Engineer: What is the target, and where does the binder sit?

Analyst: It is a PadR family transcriptional regulator from the Terrabacteria group. The site spans helices, a strand and loops, one rich in acidic residues. All structures and effects on binding here are computed, with nothing measured.

Engineer: The target sequence is: MSATPPLTPAVFHILLALSSGERHGYGIMKQVESDTQGKVTMGPGTLYGSLKRMLDAGLVRESDKRVDPEMDDERRIYYQITGVGTQALNVELERYKRIVTLAQERKLYPKTYSL

The starting minibinder, 79 residues long, is: MSAKEKRKAKRKPQRIKNEEIANELAARMSKLEKQLKKSKDKEERKRLYREDSKLQRQYMETAKKQAKVEKEDAADAAQ

Co-folded model of the target and the binder:
Amino acid sequence: MSATPPLTPAVFHILLALSSGERHGYGIMKQVESDTQGKVTMGPGTLYGSLKRMLDAGLVRESDKRVDPEMDDERRIYYQITGVGTQALNVELERYKRIVTLAQERKLYPKTYSL
Amino acid sequence: MSAKEKRKAKRKPQRIKNEEIANELAARMSKLEKQLKKSKDKEERKRLYREDSKLQRQYMETAKKQAKVEKEDAADAAQ
């Protein structure tokens, strides 16, 4: 692969949500809502479809965690960001940093705002 | 859910049904989260955690069904 295309908003926010630790599927959705102060919501189909594509692309992996050994049939599926996923996230963050810098240079985003 | 409510749900598109199920599961998980924050009893916390794990699994199963319906709808619309 010679170039990395931009991440979709769903993929970006899922990676960001997982950057602070592994989460189960609904927990990812809650973290995305928290990270964006409710401005980004994700339907269950979008969540599952994005996770499936990210698993296939190697951006995330499923964790082999059990809730309780005595309750083997009560397993949770946790997702973890991979090294490939971390690199993709970092590349996208640098892209966003440059866009914000350009906006500040063009006086569209006041320098008094923290990032 | 009453038998009448079940019949009406079966007449709705599968996409809407899956969304309704996911919303109900999310509401139940939100309630359990609040209960877990307040609970100090070890056995109560264990019970609440088991129920939450069950709901988490059901949510992802419903999410998988919704992704499939959305994919099939998109394929049909493209024909």

What do Arg50Tyr and Met60Gln, in the binder's second helix, do?

Analyst: They are predicted to be severely damaging. Arg50 lay against target Met71, and Met60 against target Gly25 and Leu47. The variant has no reliable placement, possibly because that patch needs a nonpolar partner.

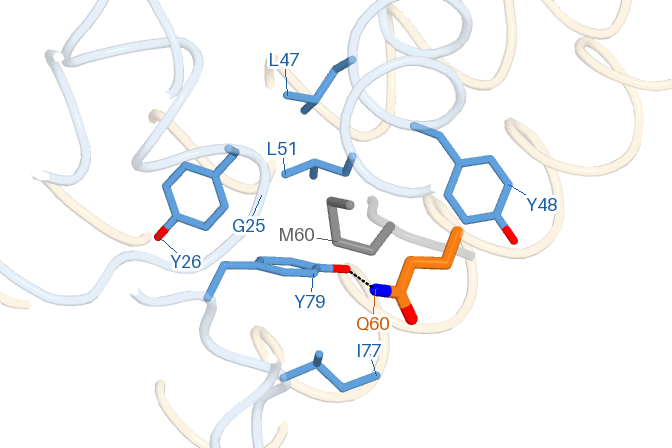
Met60Gln, old side chain gray and new orange, with target residues including Gly25 and Leu47 in blue. These views use one predicted model apiece and draw its polar contacts as dashes; a bond that most other predictions lack is treated as absent in the text.

Engineer: And Glu33Val in the first helix, with Ala67Pro in the second?

Analyst: The pair is predicted to be very harmful. Glu33 had no steady contact, while Ala67 rested on target Gly45 and Tyr48. No dependable pose emerges; proline may distort the helix.

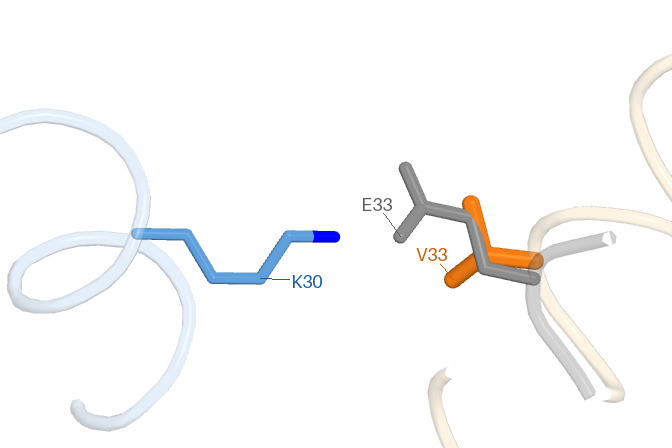
Glu33Val overlaid on the earlier pose, near target Lys30.

Engineer: What about Asp52Met and Ala63Gly in the second helix?

Analyst: They are predicted to diminish binding. Asp52's salt bridge to target Arg76 disappears, and glycine only grazes target Pro44, where alanine packed. Either loss could matter.

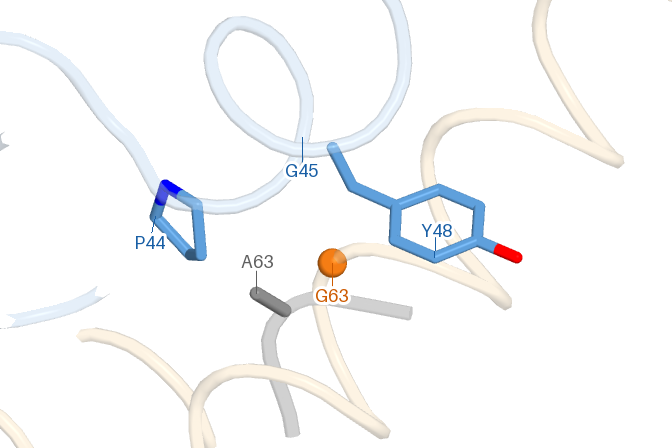
Ala63Gly beside target Pro44, Gly45 and Tyr48.

Engineer: Met60Asn with Lys64Leu, a turn apart?

Analyst: The predicted effect is strongly deleterious. Met60 covered target Gly25 and Leu47, and Lys64 leaned on target Tyr48. This design cannot be placed confidently, so its contacts are unknown.

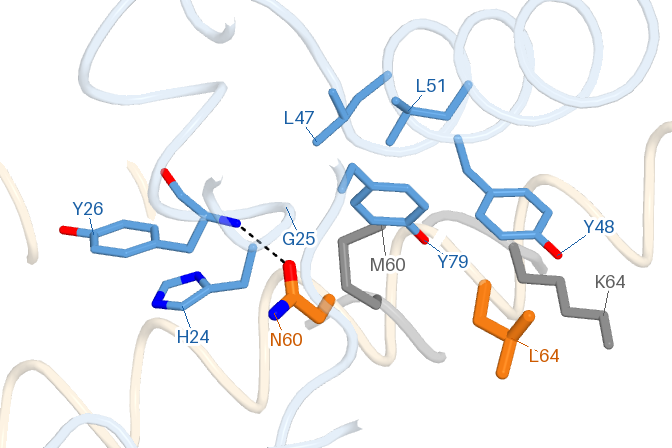
Met60Asn and Lys64Leu with target Gly25, Leu47 and Tyr48.

Engineer: How do Glu33Gln and Ala67Gly fare?

Analyst: They are predicted to diminish binding sharply. The pose changes, bringing Gln33 against target Tyr26 and Met29, while Gly67 holds no contact. Alanine's methyl may help seat the helix.

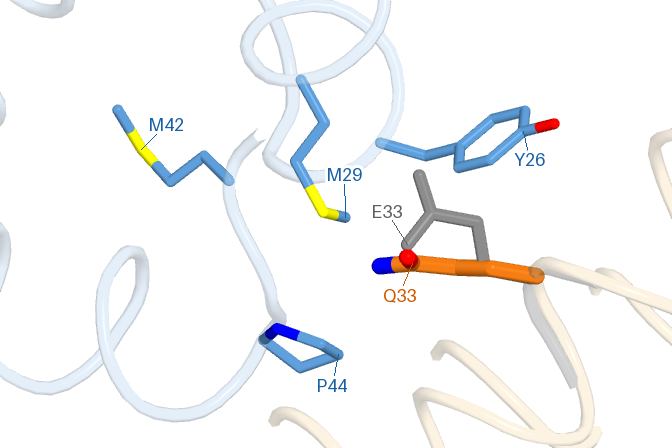
Glu33Gln near target Tyr26 and Met29, with the old binder overlaid on the new pose.

Engineer: And Glu70Met with Lys71Glu, late in the second helix?

Analyst: These are predicted to be beneficial, and both carry forward. Position 70 still touches target Gly45, and 71 still has no steady partner, so local contacts don't explain it. Elsewhere, Arg50 gains a salt bridge to target Asp73, and Ser53 meets target Glu74.

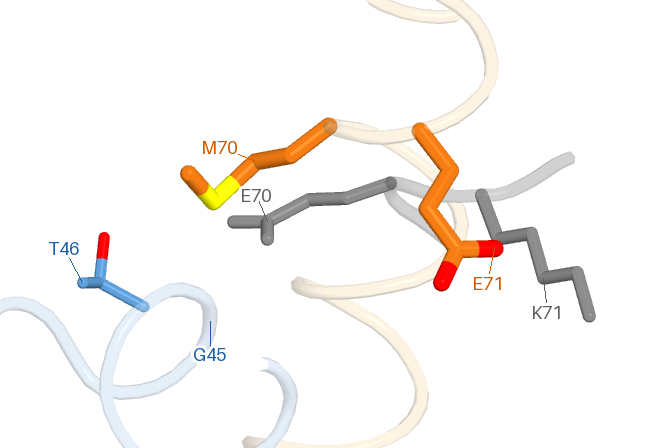
Glu70Met and Lys71Glu with target Gly45 and Thr46.

Engineer: What of Lys42His and Ser53Asp, earlier in that helix?

Analyst: Against the best design so far, they are predicted to be harmful. His42 brushes target Glu70. Asp53 trades serine's hydrogen bond to target Arg76 for a salt bridge, but leaves target Glu74. The acidic loop may disfavor the added charge.

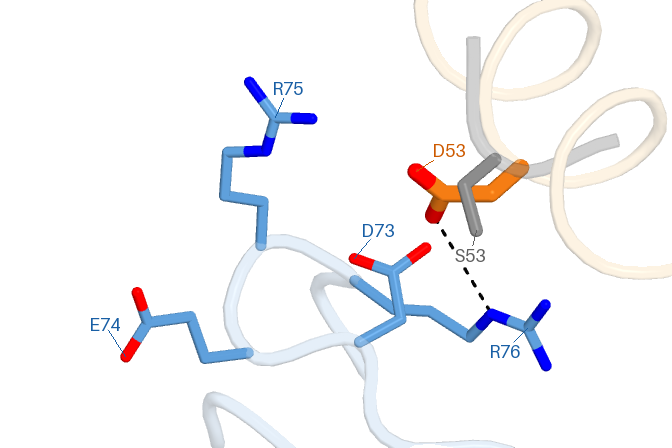
Ser53Asp beside target Asp73, Glu74 and Arg76.

Engineer: Ala22Lys in the first helix, plus Arg50Leu?

Analyst: That is predicted to be highly damaging. Ala22 sat on target Pro44, and Arg50 paired with target Asp73. No trustworthy pose remains; crowding and the lost charge pair are both plausible causes.

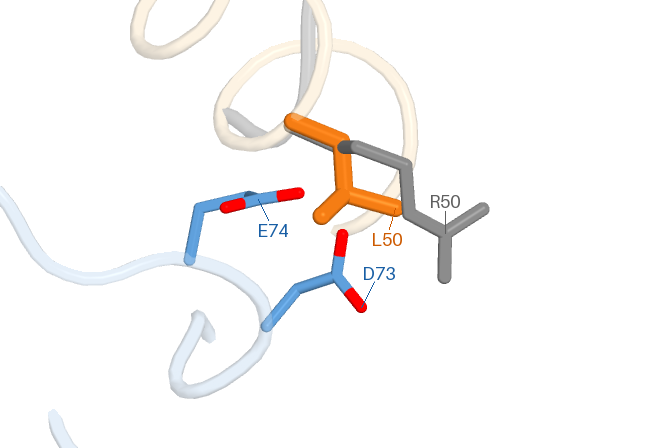
Arg50Leu overlaid on the earlier pose, near target Asp73 and Glu74.

Engineer: What about Lys54Arg and Gln56Glu, midway along the second helix?

Analyst: They are predicted to boost binding, and both stay. Position 54 has no steady contact either way. Gln56 hydrogen-bonded to target His24, whereas Glu56 bonds to the backbone of target Gly25 and Tyr26. A carboxylate probably suits those backbone NH groups.

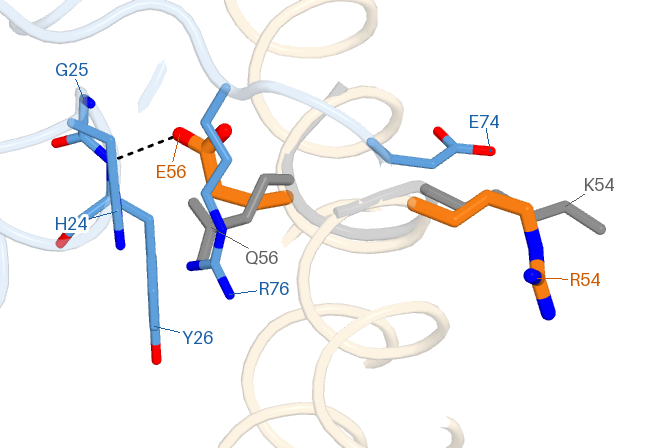
Gln56Glu and Lys54Arg with target His24, Gly25, Tyr26 and Glu74.

Engineer: And Lys12Glu with Ala26Val in the first helix?

Analyst: Predicted to be advantageous, these give the best design so far. Position 12 has no steady contact before or after. Val26 keeps alanine's contact with target Tyr26 and also reaches target Met29, suggesting fuller nonpolar packing.

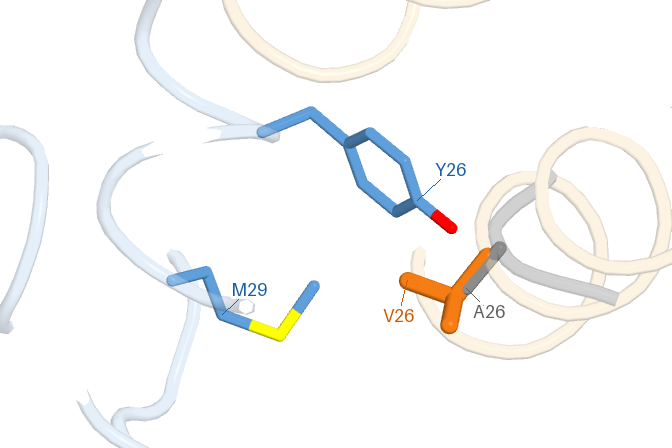
Ala26Val beside target Tyr26 and Met29.

Engineer: Ala22Trp with Glu56Gln?

Analyst: The combination is predicted to be very deleterious. Trp22 still meets target Pro44, but binder Tyr59 loses that contact, perhaps through crowding. Gln56 gives up the backbone hydrogen bonds for bonding to target His24.

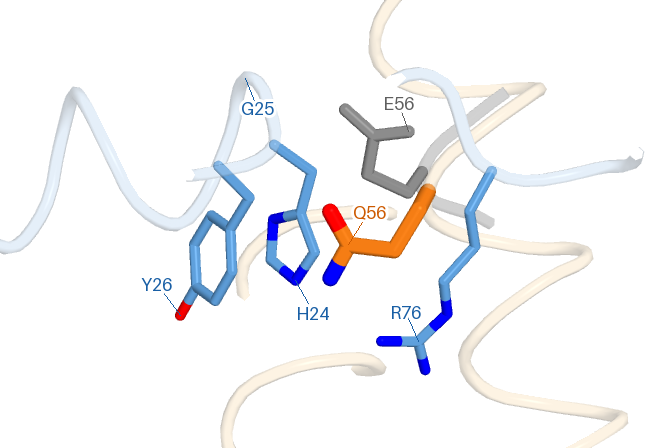
Glu56Gln with target His24, Gly25 and Tyr26.

Engineer: How about Val26Phe and Ser53Val?

Analyst: They are predicted to be damaging. Phe26 touches the same residues as valine, while Val53 cannot make serine's hydrogen bonds to target Asp72 and Arg76. Met60 also leaves target Gly25. Neither swap can be singled out.

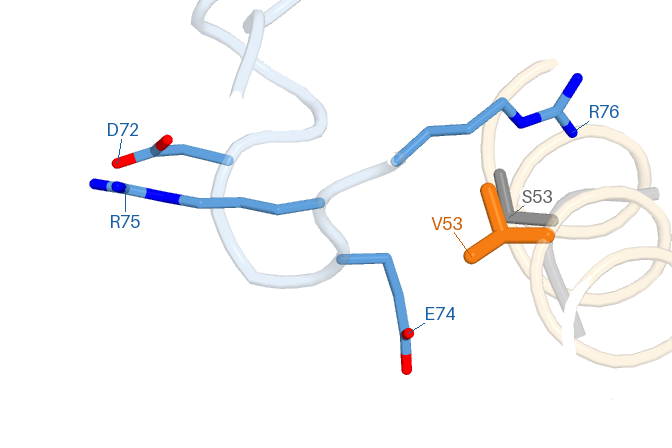
Ser53Val beside target Asp72, Glu74 and Arg76.

Engineer: And Glu56Asp with Gln66Asp, both in the second helix?

Analyst: Binding is predicted to diminish. Asp56 keeps the backbone bond to target Tyr26 but loses that to target Gly25, probably because it is shorter. Asp66 keeps glutamine's contact with target Gly45 and adds a bond to its backbone, apparently without compensating.

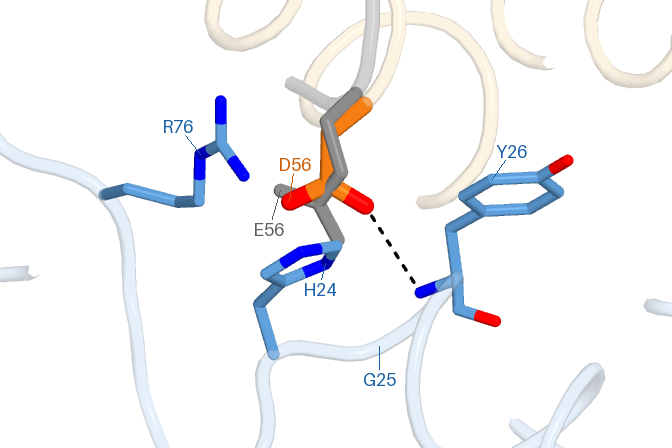
Glu56Asp with target His24, Gly25 and Tyr26.

Engineer: What do Arg50Ser and Met60Asn do?

Analyst: They are predicted to be severely harmful. Both shorter side chains lose touch, removing the salt bridge to target Asp73 and the packing against target Gly25 and Leu47.

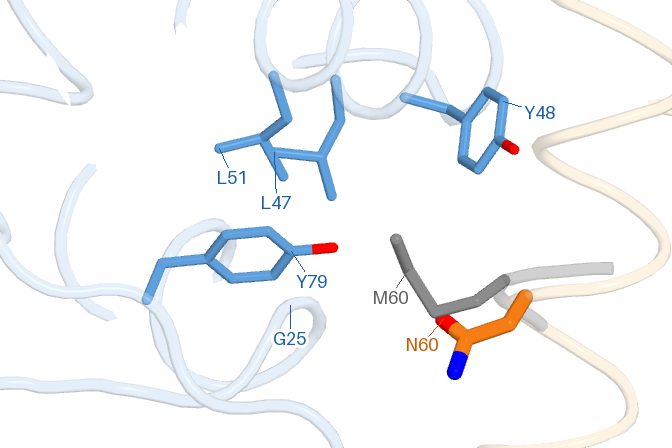
Met60Asn near target Gly25, Leu47 and Tyr48.

Engineer: Ser53Val with Met70Glu?

Analyst: This is predicted to be about neutral, and is not carried forward. Val53 again loses serine's hydrogen bonds, while Glu70 stays on target Gly45 and bonds to the backbone of target Thr46. The effects may cancel, or both may be small.

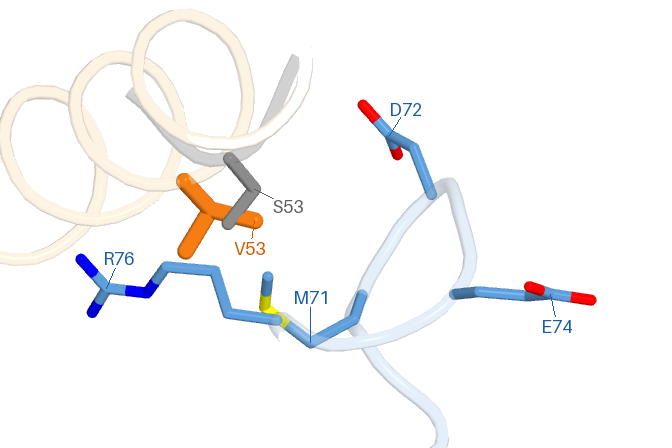
Ser53Val with target Met71, Asp72, Glu74 and Arg76.

Engineer: And Lys46Arg with Arg57Lys in the second helix?

Analyst: They are predicted to be tolerated, leaving the best design so far unchanged. Position 46 still rests on target Met71. Lys57 drops arginine's salt bridge to target Glu74, which suggests that bridge is dispensable.

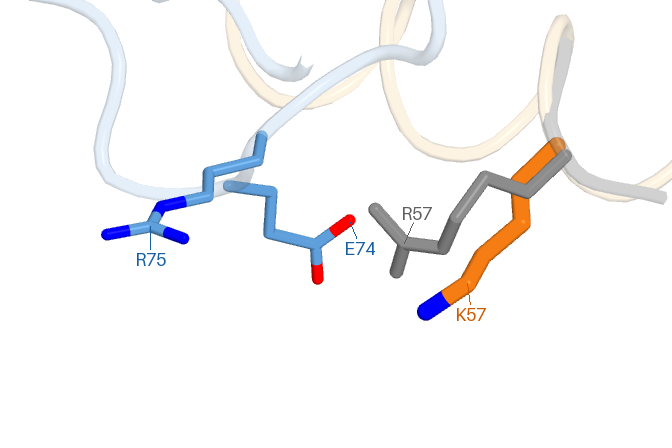
Arg57Lys near target Glu74 and Arg75.

Engineer: What about Arg54Ile and Glu56Ala?

Analyst: A deleterious effect is predicted. Arg54 only skimmed target Glu74, and isoleucine has no steady contact. Ala56 loses the backbone hydrogen bonds and scarcely reaches target His24 and Tyr26, which seems the likelier cause.

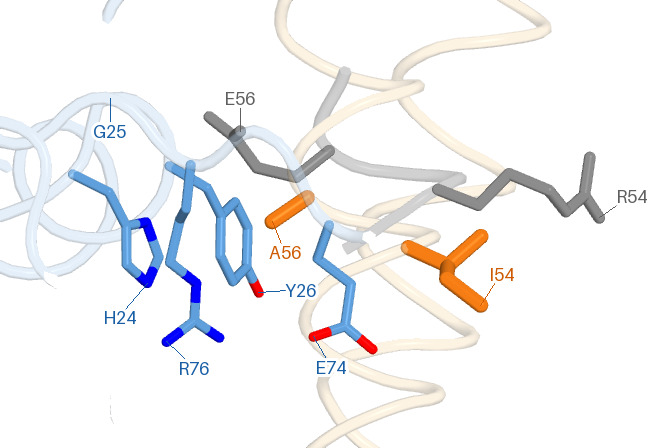
Glu56Ala and Arg54Ile with target His24, Gly25, Tyr26 and Glu74.

Engineer: And Lys64Glu with Ala67Val?

Analyst: They are predicted to diminish binding greatly. Glu64 loses lysine's contact with target Tyr48. Val67 adds target Gly49 to alanine's contacts, but Met60 slips off target Gly25 and Leu47, so the extra bulk may displace the helix.

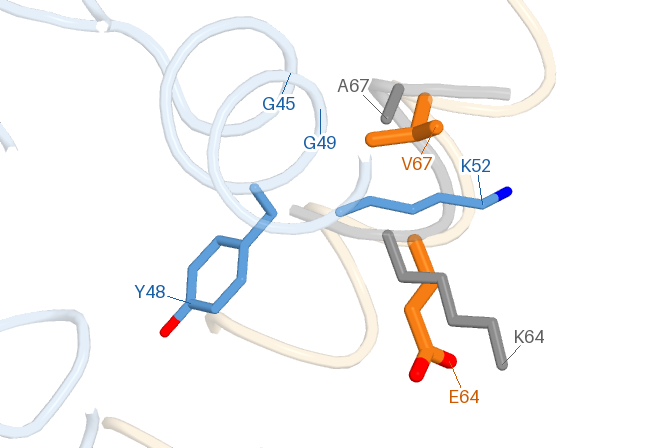
Ala67Val and Lys64Glu with target Gly45, Tyr48 and Gly49.

Engineer: Which design is best overall?

Analyst: The one carrying Lys12Glu, Ala26Val, Lys54Arg, Gln56Glu, Glu70Met and Lys71Glu. It is predicted to bind far better than the start, with a confidently modelled interface. Its sequence is: MSAKEKRKAKREPQRIKNEEIANELVARMSKLEKQLKKSKDKEERKRLYREDSRLERQYMETAKKQAKVMEEDAADAAQ

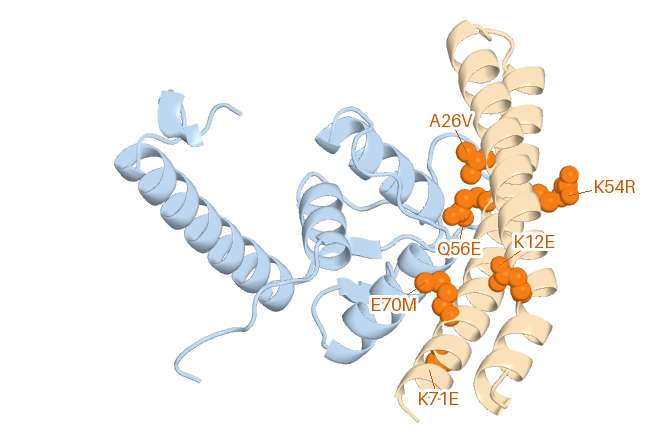
The whole complex, target pale blue and binder pale orange, with side chains that differ from the start as orange spheres.

Engineer: So what does this target want from a binder?

Analyst: The swaps came in pairs, so individual preferences are inferences. The predictions favor glutamate at 56, reaching the backbone of target Gly25 and Tyr26, and nonpolar methionine at 60, over target Gly25 and Leu47. They favor valine at 26 against target Tyr26 and Met29, and small alanines at 22, 63 and 67 around target Pro44 and Gly45, with Lys64 on target Tyr48. At the acidic loop, they favor Arg50 paired with target Asp73 and Asp52 with target Arg76. Positions 57 and 70 appear more forgiving.

The predictions argue against polar amides at 60, shorter or uncharged residues at 56, aspartate at 53, glycine at 63, bulk at 22, and glycine, proline or valine at 67.